# Mutating a minibinder against a secreted protein from Enterobacterales

The target was a secreted protein from Enterobacterales, possibly a single domain of it.

Target sequence: MIALLFLCAPMVLFAKNHTPAQIIQMINDKGARRVVAELYANDSDESEWWNHVIPEISKGTQAWLAVASALEPGVDASTAEDLKAALSNAIPHNPSGVLAILNDEKPLLTIEQVCAFANFPETEAESNKLYVESIREMFKVKSPKGKRCLAVMIATVENSVPFDKDI

Starting binder sequence: MSEEEKLLIENEEKIKELLKKIRKGDEEAVDELFDLLESIFSKSEAFRKKSDEQQFKVFIKALRAILKMSQ

All structures and outcomes here came from computational prediction, and none was measured in an experiment.

## Glutamate 27 to leucine

The first variant changed glutamate 27 to leucine in the binder's second helix, where the glutamate lay against the target's Lys140. The mutation was predicted to be harmless but no improvement, so the starting design stayed.

Leucine kept that contact, while the binder's Lys57 and Lys61 reached the target's Phe163, and Lys57 also met its Val161. The glutamate had formed no salt bridge, which may explain why its charge was dispensable.

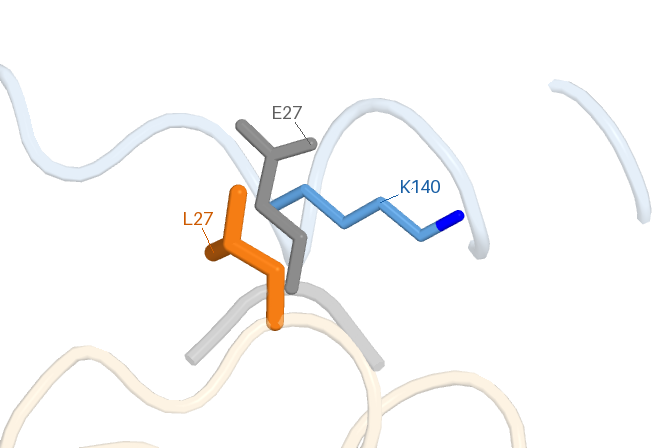
Glutamate 27 to leucine beside the target's Lys140, with the old side chain in gray, the new one in orange and target residues in blue. These views use one predicted model apiece and draw its polar contacts as dashes; some don't hold up in repeat predictions, and the text doesn't count them.

## Arginine 64 to lysine

In the binder's fourth helix, Arg64 touched the target's Ile154 and Glu158 and formed a salt bridge with the latter. Mutating arginine 64 to lysine left predicted binding essentially unchanged, and the arginine was retained.

Lysine reproduced these contacts, including the salt bridge. Both residues carry a positive charge on a long, flexible chain, so one could probably stand in for the other.

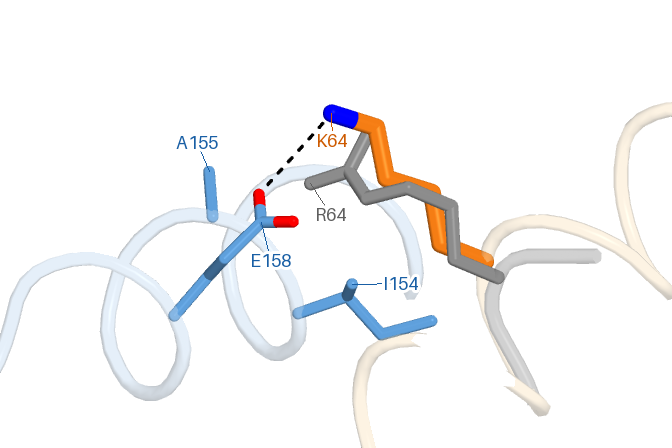
Arginine 64 to lysine, with the target's Ile154, Ala155 and Glu158.

## Aspartate 31 to leucine

Asp31, in the binder's second helix, formed salt bridges with the target's Arg136 and Lys140, but also sat near its negatively charged Glu137. Changing aspartate 31 to leucine was predicted to be very harmful, and the mutation was dropped.

The variant could not be placed reliably on the target, so there were no new contacts to interpret. Leucine cannot pair with positive charges, and losing the salt bridges likely outweighed any relief from repulsion.

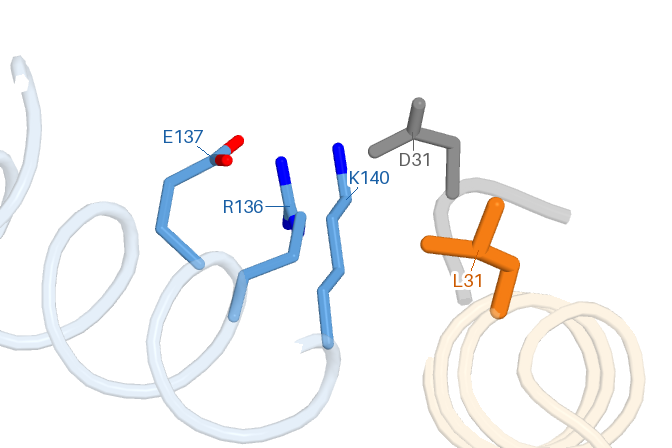
Aspartate 31 to leucine, with the target's Arg136, Glu137 and Lys140.

## Isoleucine 60 to arginine

This variant changed isoleucine 60 to arginine in the binder's fourth helix, where the isoleucine rested against the target's Val157 and Glu158. It was expected to be a much weaker binder and was set aside.

Arginine still touched the target's Val157 and hydrogen-bonded to its backbone, but lost the contact with Glu158 and made no salt bridge. A hydrogen bond was probably poor compensation for putting a large charged group against a mostly nonpolar surface.

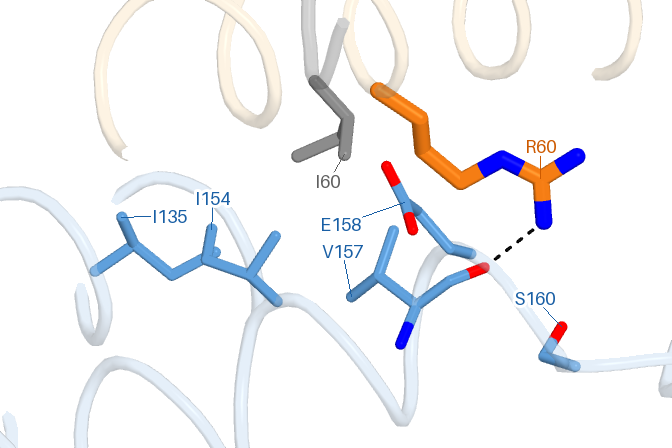
Isoleucine 60 to arginine, with the target's Ile135, Ile154, Val157, Glu158 and Ser160.

## Isoleucine 22 to glutamine

In the binder's first helix, Ile22 only grazed the target's Phe139 and Lys142. Mutating isoleucine 22 to glutamine improved predicted binding, and the variant became the best design so far.

Glutamine settled against the target's Phe139 and hydrogen-bonded to its backbone. The binder's Leu19 also gained contact with that phenylalanine, while its Phe34 lost it. Closer engagement between the first helix and the target's Phe139 was a plausible source of the gain, though the hydrogen bond's own share was unclear.

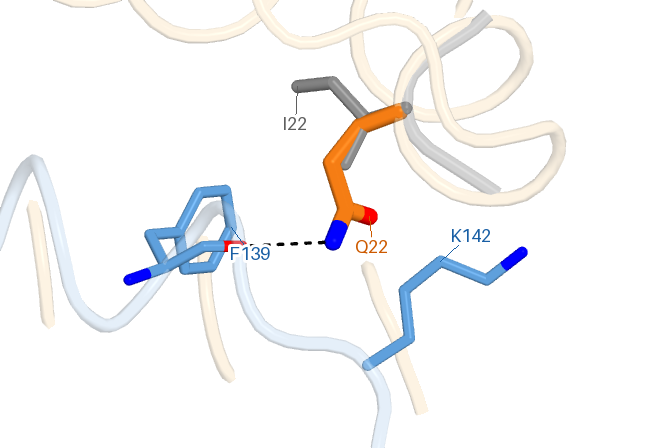
Isoleucine 22 to glutamine, with the target's Phe139 and Lys142.

## Phenylalanine 56 to leucine

Next came phenylalanine 56 to leucine, in the binder's fourth helix. The aromatic ring had touched the target's Asn128, Tyr131, Val132 and Val157. The mutation was predicted to be helpful and was carried forward alongside Gln22.

Leucine kept only the target's Tyr131 and Val157 as partners. Elsewhere, the binder's Leu33 and Phe34 gained contact with the target's Phe139, and the binder's Phe59 left the target's Val132. The binder's Asp52 also replaced Glu53 as the acid near the target's Glu124. A smaller hydrophobic side chain may have let the helices seat better, even though it touched less itself.

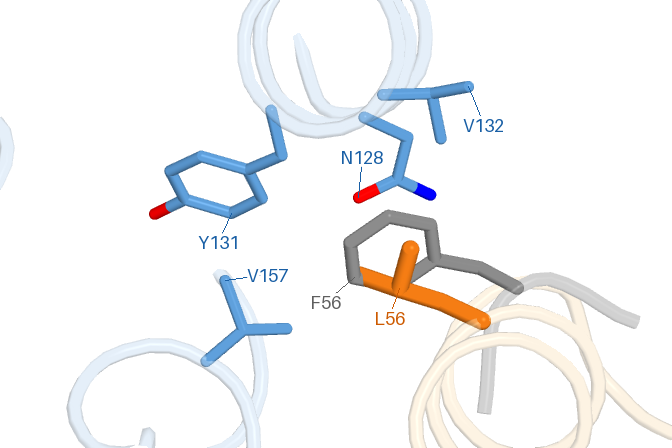
Phenylalanine 56 to leucine, with the target's Asn128, Tyr131, Val132 and Val157.

## Lysine 20 to glutamate, glutamate 53 to histidine, leucine 63 to valine and isoleucine 66 to valine

This variant combined lysine 20 to glutamate in the binder's first helix with glutamate 53 to histidine, leucine 63 to valine and isoleucine 66 to valine in the fourth. Lys20 had no consistent partner, Glu53 touched the target's Pro162, and Leu63 and Ile66 skimmed the target's Ile135 and Phe139, respectively. The combination was expected to be a stronger binder, and all four mutations entered the best design so far.

His53 lay along the target's loop of Ser160, Val161 and Pro162, hydrogen-bonding to the serine's backbone. Val63 met the target's Phe139, while Glu20 and Val66 gained nothing. The binder's Leu56, Phe59 and Ile60 picked up the target's Asn128, Val132 and Ile135, respectively, though some packing against the target's Arg136 and Glu158 was lost. The new loop contacts were a plausible contributor, but no mutation was tested alone.

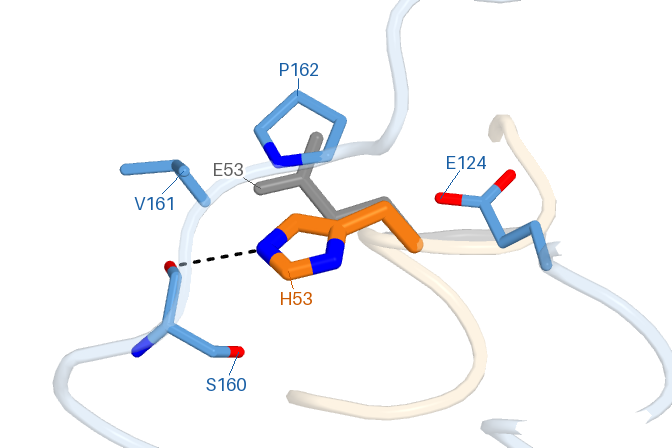
Glutamate 53 to histidine, with the target's Glu124, Ser160, Val161 and Pro162.

## Glutamine 22 to tryptophan, glutamate 27 to tyrosine, glutamate 38 to valine and arginine 64 to tyrosine

Here the binder received glutamine 22 to tryptophan, glutamate 27 to tyrosine, glutamate 38 to valine and arginine 64 to tyrosine. Gln22 had engaged the target's Phe139 and Lys142, Glu27 its Lys140, and Arg64 its Ile154 and Glu158. Glu38, in the second helix, had just brushed the target's Val132. Predicted binding was about the same, and none of the mutations was kept.

Trp22 lay against the target's Phe139 and Lys142, and Tyr27 against its Lys140 and Lys142. Val38 had no regular partner, and Tyr64 retained only the target's Ile154. The salt bridge to the target's Glu158 disappeared, as did the hydrogen bond to its Phe139 and one from the binder's Lys57 to the target's Ser160. Added aromatic packing may have offset these polar losses, or neither may have mattered much.

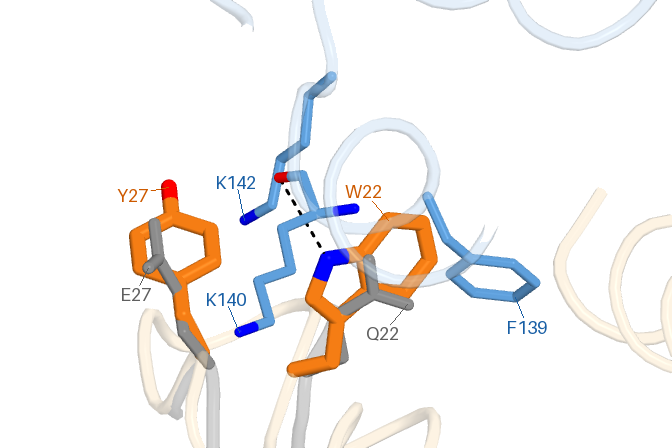
Glutamine 22 to tryptophan and glutamate 27 to tyrosine, with the target's Phe139, Lys140 and Lys142.

## Isoleucine 60 to methionine

By now the binder's Ile60 sat among the target's Ile135, Ile154 and Val157. Changing isoleucine 60 to methionine was predicted to be harmless, with no gain to carry forward.

Methionine kept the target's Ile135 and Val157, although both it and the binder's Arg64 lost touch with Ile154. Set beside the arginine result, this suggested that nonpolar character mattered more here than exact shape.

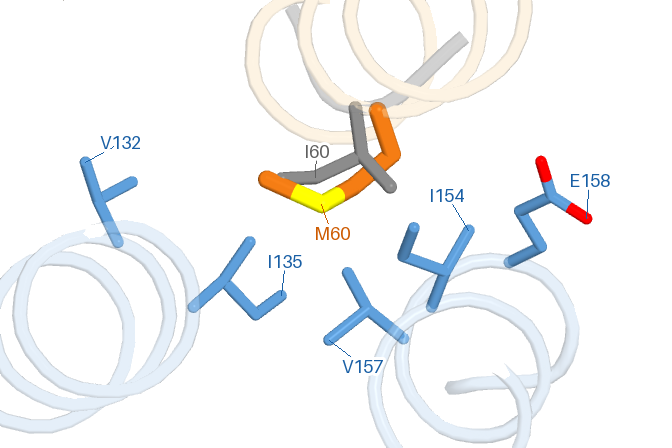
Isoleucine 60 to methionine, with the target's Val132, Ile135, Ile154, Val157 and Glu158.

## Arginine 23 to tyrosine

Arg23, in the binder's first helix, made only glancing contact with the target's Lys142. With arginine 23 mutated to tyrosine, the variant was expected to be neither a stronger nor a weaker binder, and it was not adopted.

Tyrosine's contact with the lysine was just as faint. The position probably lay too far toward the rim for a ring to find useful packing.

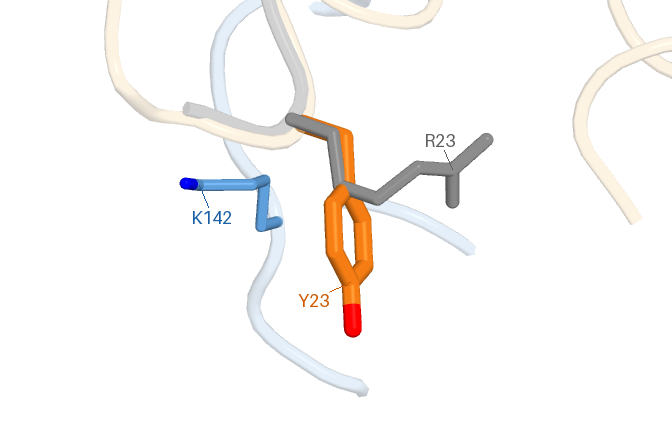
Arginine 23 to tyrosine, with the target's Lys142.

## Glutamine 22 to isoleucine, lysine 50 to methionine, aspartate 52 to glutamate and isoleucine 60 to valine

This variant returned the binder's glutamine 22 to isoleucine and added lysine 50 to methionine, aspartate 52 to glutamate and isoleucine 60 to valine. Gln22 had hydrogen-bonded to the target's Phe139 and Lys142, while Lys50 sat in a loop without a lasting contact. In the fourth helix, Asp52 lay near the target's Glu124, and Ile60 against its Ile135, Ile154 and Val157. Together the mutations left predicted binding about unchanged, and the best design so far stood.

Ile22 now rested against the target's Phe139 without hydrogen-bonding to it, and kept the backbone bond to Lys142, while the binder's Leu19 lost its contact. Met50 found no partner, and Val60 kept all of isoleucine's. Glu52 remained near the target's Glu124 but added a salt bridge to its Lys165 and a backbone hydrogen bond to its Asn128. Glutamine thus seemed replaceable in this setting, although the other mutations could have masked a cost.

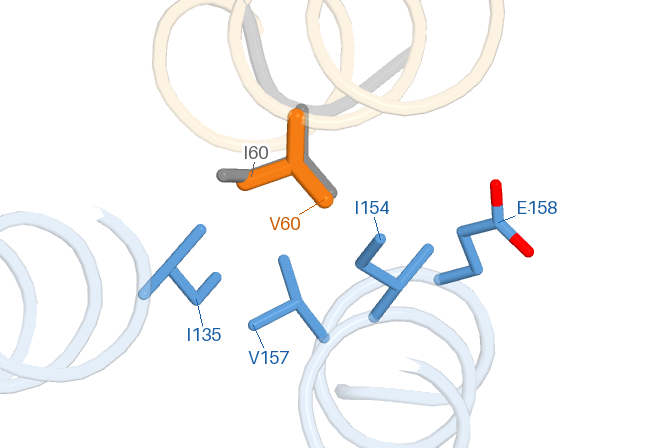
Isoleucine 60 to valine, with the target's Ile135, Ile154, Val157 and Glu158.

## Arginine 23 to lysine

The next mutation was arginine 23 to lysine, where the binder's arginine only just reached the target's Lys142. It was predicted to be neither helpful nor harmful and was left behind.

Lysine preserved both the positive charge and the marginal contact, so the target likely met much the same surface.

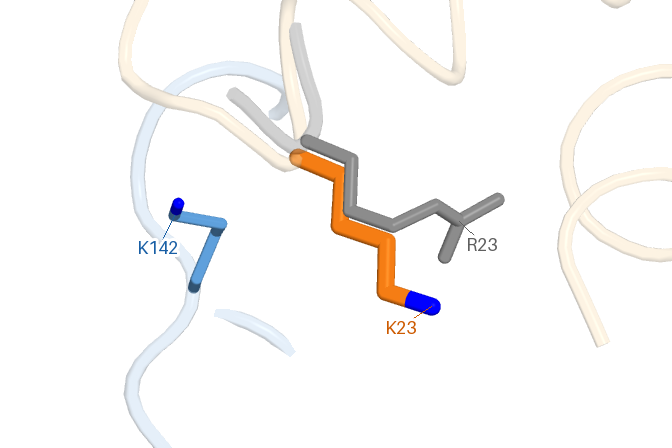
Arginine 23 to lysine, with the target's Lys142.

## Arginine 64 to lysine, revisited

Arginine 64 to lysine was tried again on the best design so far, whose Arg64 touched the target's Ile154 and paired with its Glu158. Predicted binding held steady, and arginine stayed.

Lysine maintained both interactions and also leaned against the glutamate. As before, the two basic residues appeared interchangeable here.

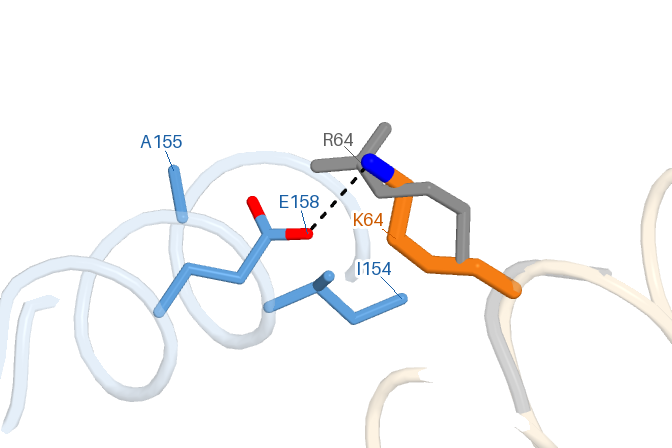
Arginine 64 to lysine beside the target's Ile154, Ala155 and Glu158.

## Glutamate 38 to aspartate

The binder's Glu38 lightly touched the target's Val132 from the second helix. Shortening glutamate 38 to aspartate was predicted to be harmless, but offered no advantage and was not kept.

Aspartate made no persistent contact. A faint encounter between an acid and a nonpolar side chain had probably been worth little.

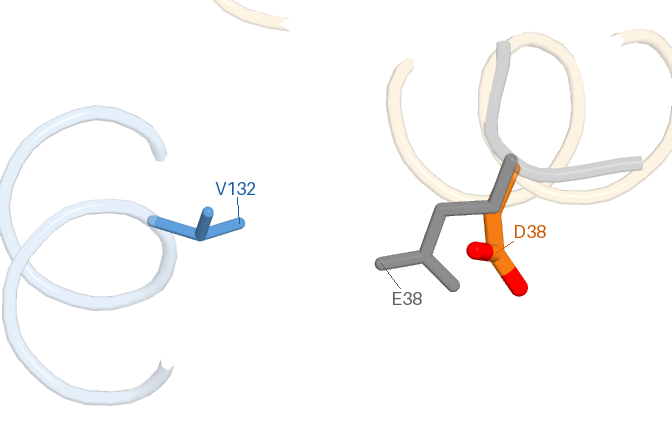
Glutamate 38 to aspartate, with the target's Val132.

## Aspartate 52 to lysine

Mutating aspartate 52 to lysine reversed the charge of a binder residue lying close to the target's acidic Glu124. The variant was expected to bind about as well as the best design so far, which remained in place.

The like-charge pairing vanished, but lysine only grazed the target's Glu124 and Asn128 and formed no salt bridge. The repulsion may have been weak to begin with, as is common where water screens charges.

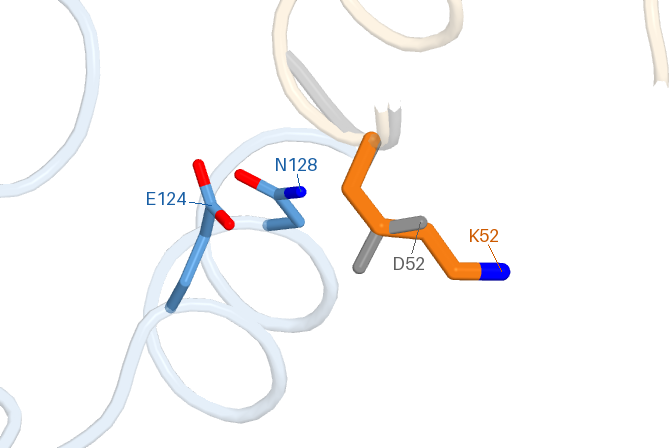
Aspartate 52 to lysine, with the target's Glu124 and Asn128.

## Arginine 23 to isoleucine, leucine 33 to alanine, arginine 64 to tyrosine and leucine 67 to valine

This binder variant carried arginine 23 to isoleucine, leucine 33 to alanine, arginine 64 to tyrosine and leucine 67 to valine. Arg23 had brushed the target's Lys142, and Arg64 had engaged its Ile154 and Glu158. Leu33 in the second helix and Leu67 in the fourth both touched the target's Phe139, with Leu67 also reaching its Leu150. Predicted binding was reduced, and the set was discarded.

The binder's Ala33 and Val63 both lost contact with the target's Phe139, and Tyr64 lacked the salt bridge. Val67 kept leucine's partners, and Ile23 gained a backbone hydrogen bond to the target's Lys142. Thinner packing around the phenylalanine was a likely cause, since Tyr64 had been tolerated in another combination, but the individual effects could not be separated.

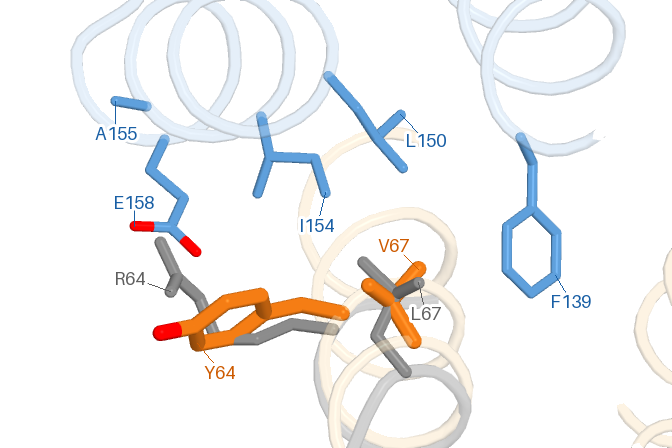
Leucine 67 to valine and arginine 64 to tyrosine, with the target's Phe139, Leu150, Ile154, Ala155 and Glu158.

## Glutamate 27 to glycine

Changing glutamate 27 to glycine removed the second-helix side chain that lay against the target's Lys140. Predicted binding was essentially unchanged, so the binder kept its glutamate.

Glycine had no stable contact with the target. Together with the leucine and tyrosine variants, this suggested that the side chain here contributed little.

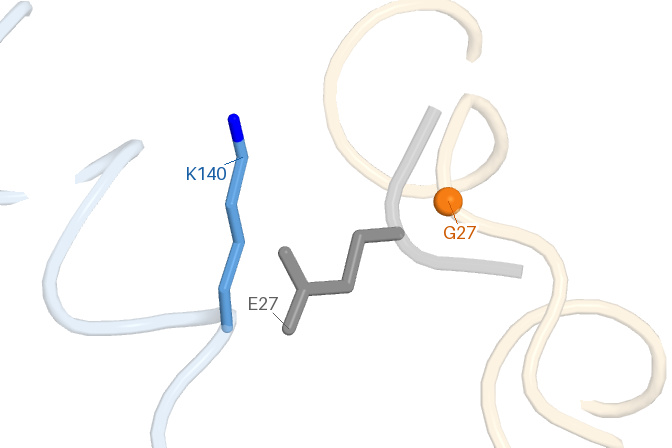
Glutamate 27 to glycine, with the target's Lys140.

## The best design overall

The best design combined isoleucine 22 to glutamine and phenylalanine 56 to leucine with the jointly introduced lysine 20 to glutamate, glutamate 53 to histidine, leucine 63 to valine and isoleucine 66 to valine. It was expected to be a much stronger binder than the starting design, and its interface was predicted with confidence.

Final binder sequence: MSEEEKLLIENEEKIKELLEKQRKGDEEAVDELFDLLESIFSKSEAFRKKSDHQQLKVFIKAVRAVLKMSQ

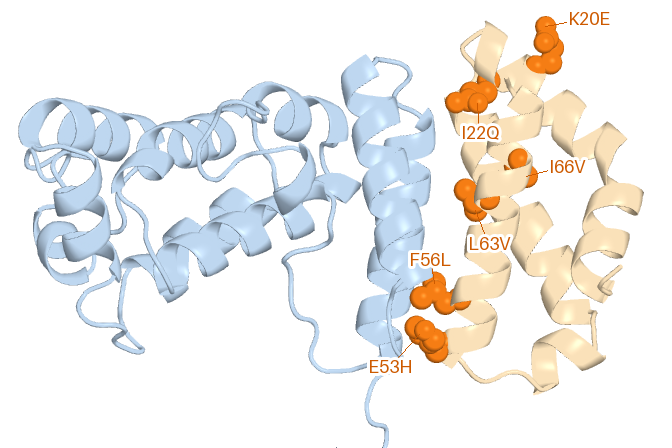
The whole final complex, with the target in pale blue, the binder in pale orange and the side chains that differ from the start as orange spheres.

## What this target wants from a binder

The predictions favored a largely nonpolar surround for the target's Phe139, supplied by the binder's Leu19, Val30, Leu33, Phe34, Val63 and Leu67. Glutamine at binder position 22 added packing and a hydrogen bond there, although tryptophan and isoleucine were tolerated in combinations. Nearby, they favored an acid at binder position 31, paired with the target's Arg136 and Lys140.

Along the binder's fourth helix, the predictions preferred leucine to phenylalanine at position 56, and a nonpolar residue at position 60 facing the target's Ile135, Ile154 and Val157. Histidine at position 53, against the target's Ser160 to Pro162 loop, belonged to a favored combination. Either arginine or lysine at position 64 paired with the target's Glu158.

Binder positions 23, 27, 38 and 52 accepted substitutions with little predicted effect. The predictions argued most strongly against replacing the acid at 31 with a hydrophobic residue or placing a bulky charge at 60, and they also disfavored a combination that trimmed both Leu33 and Leu67.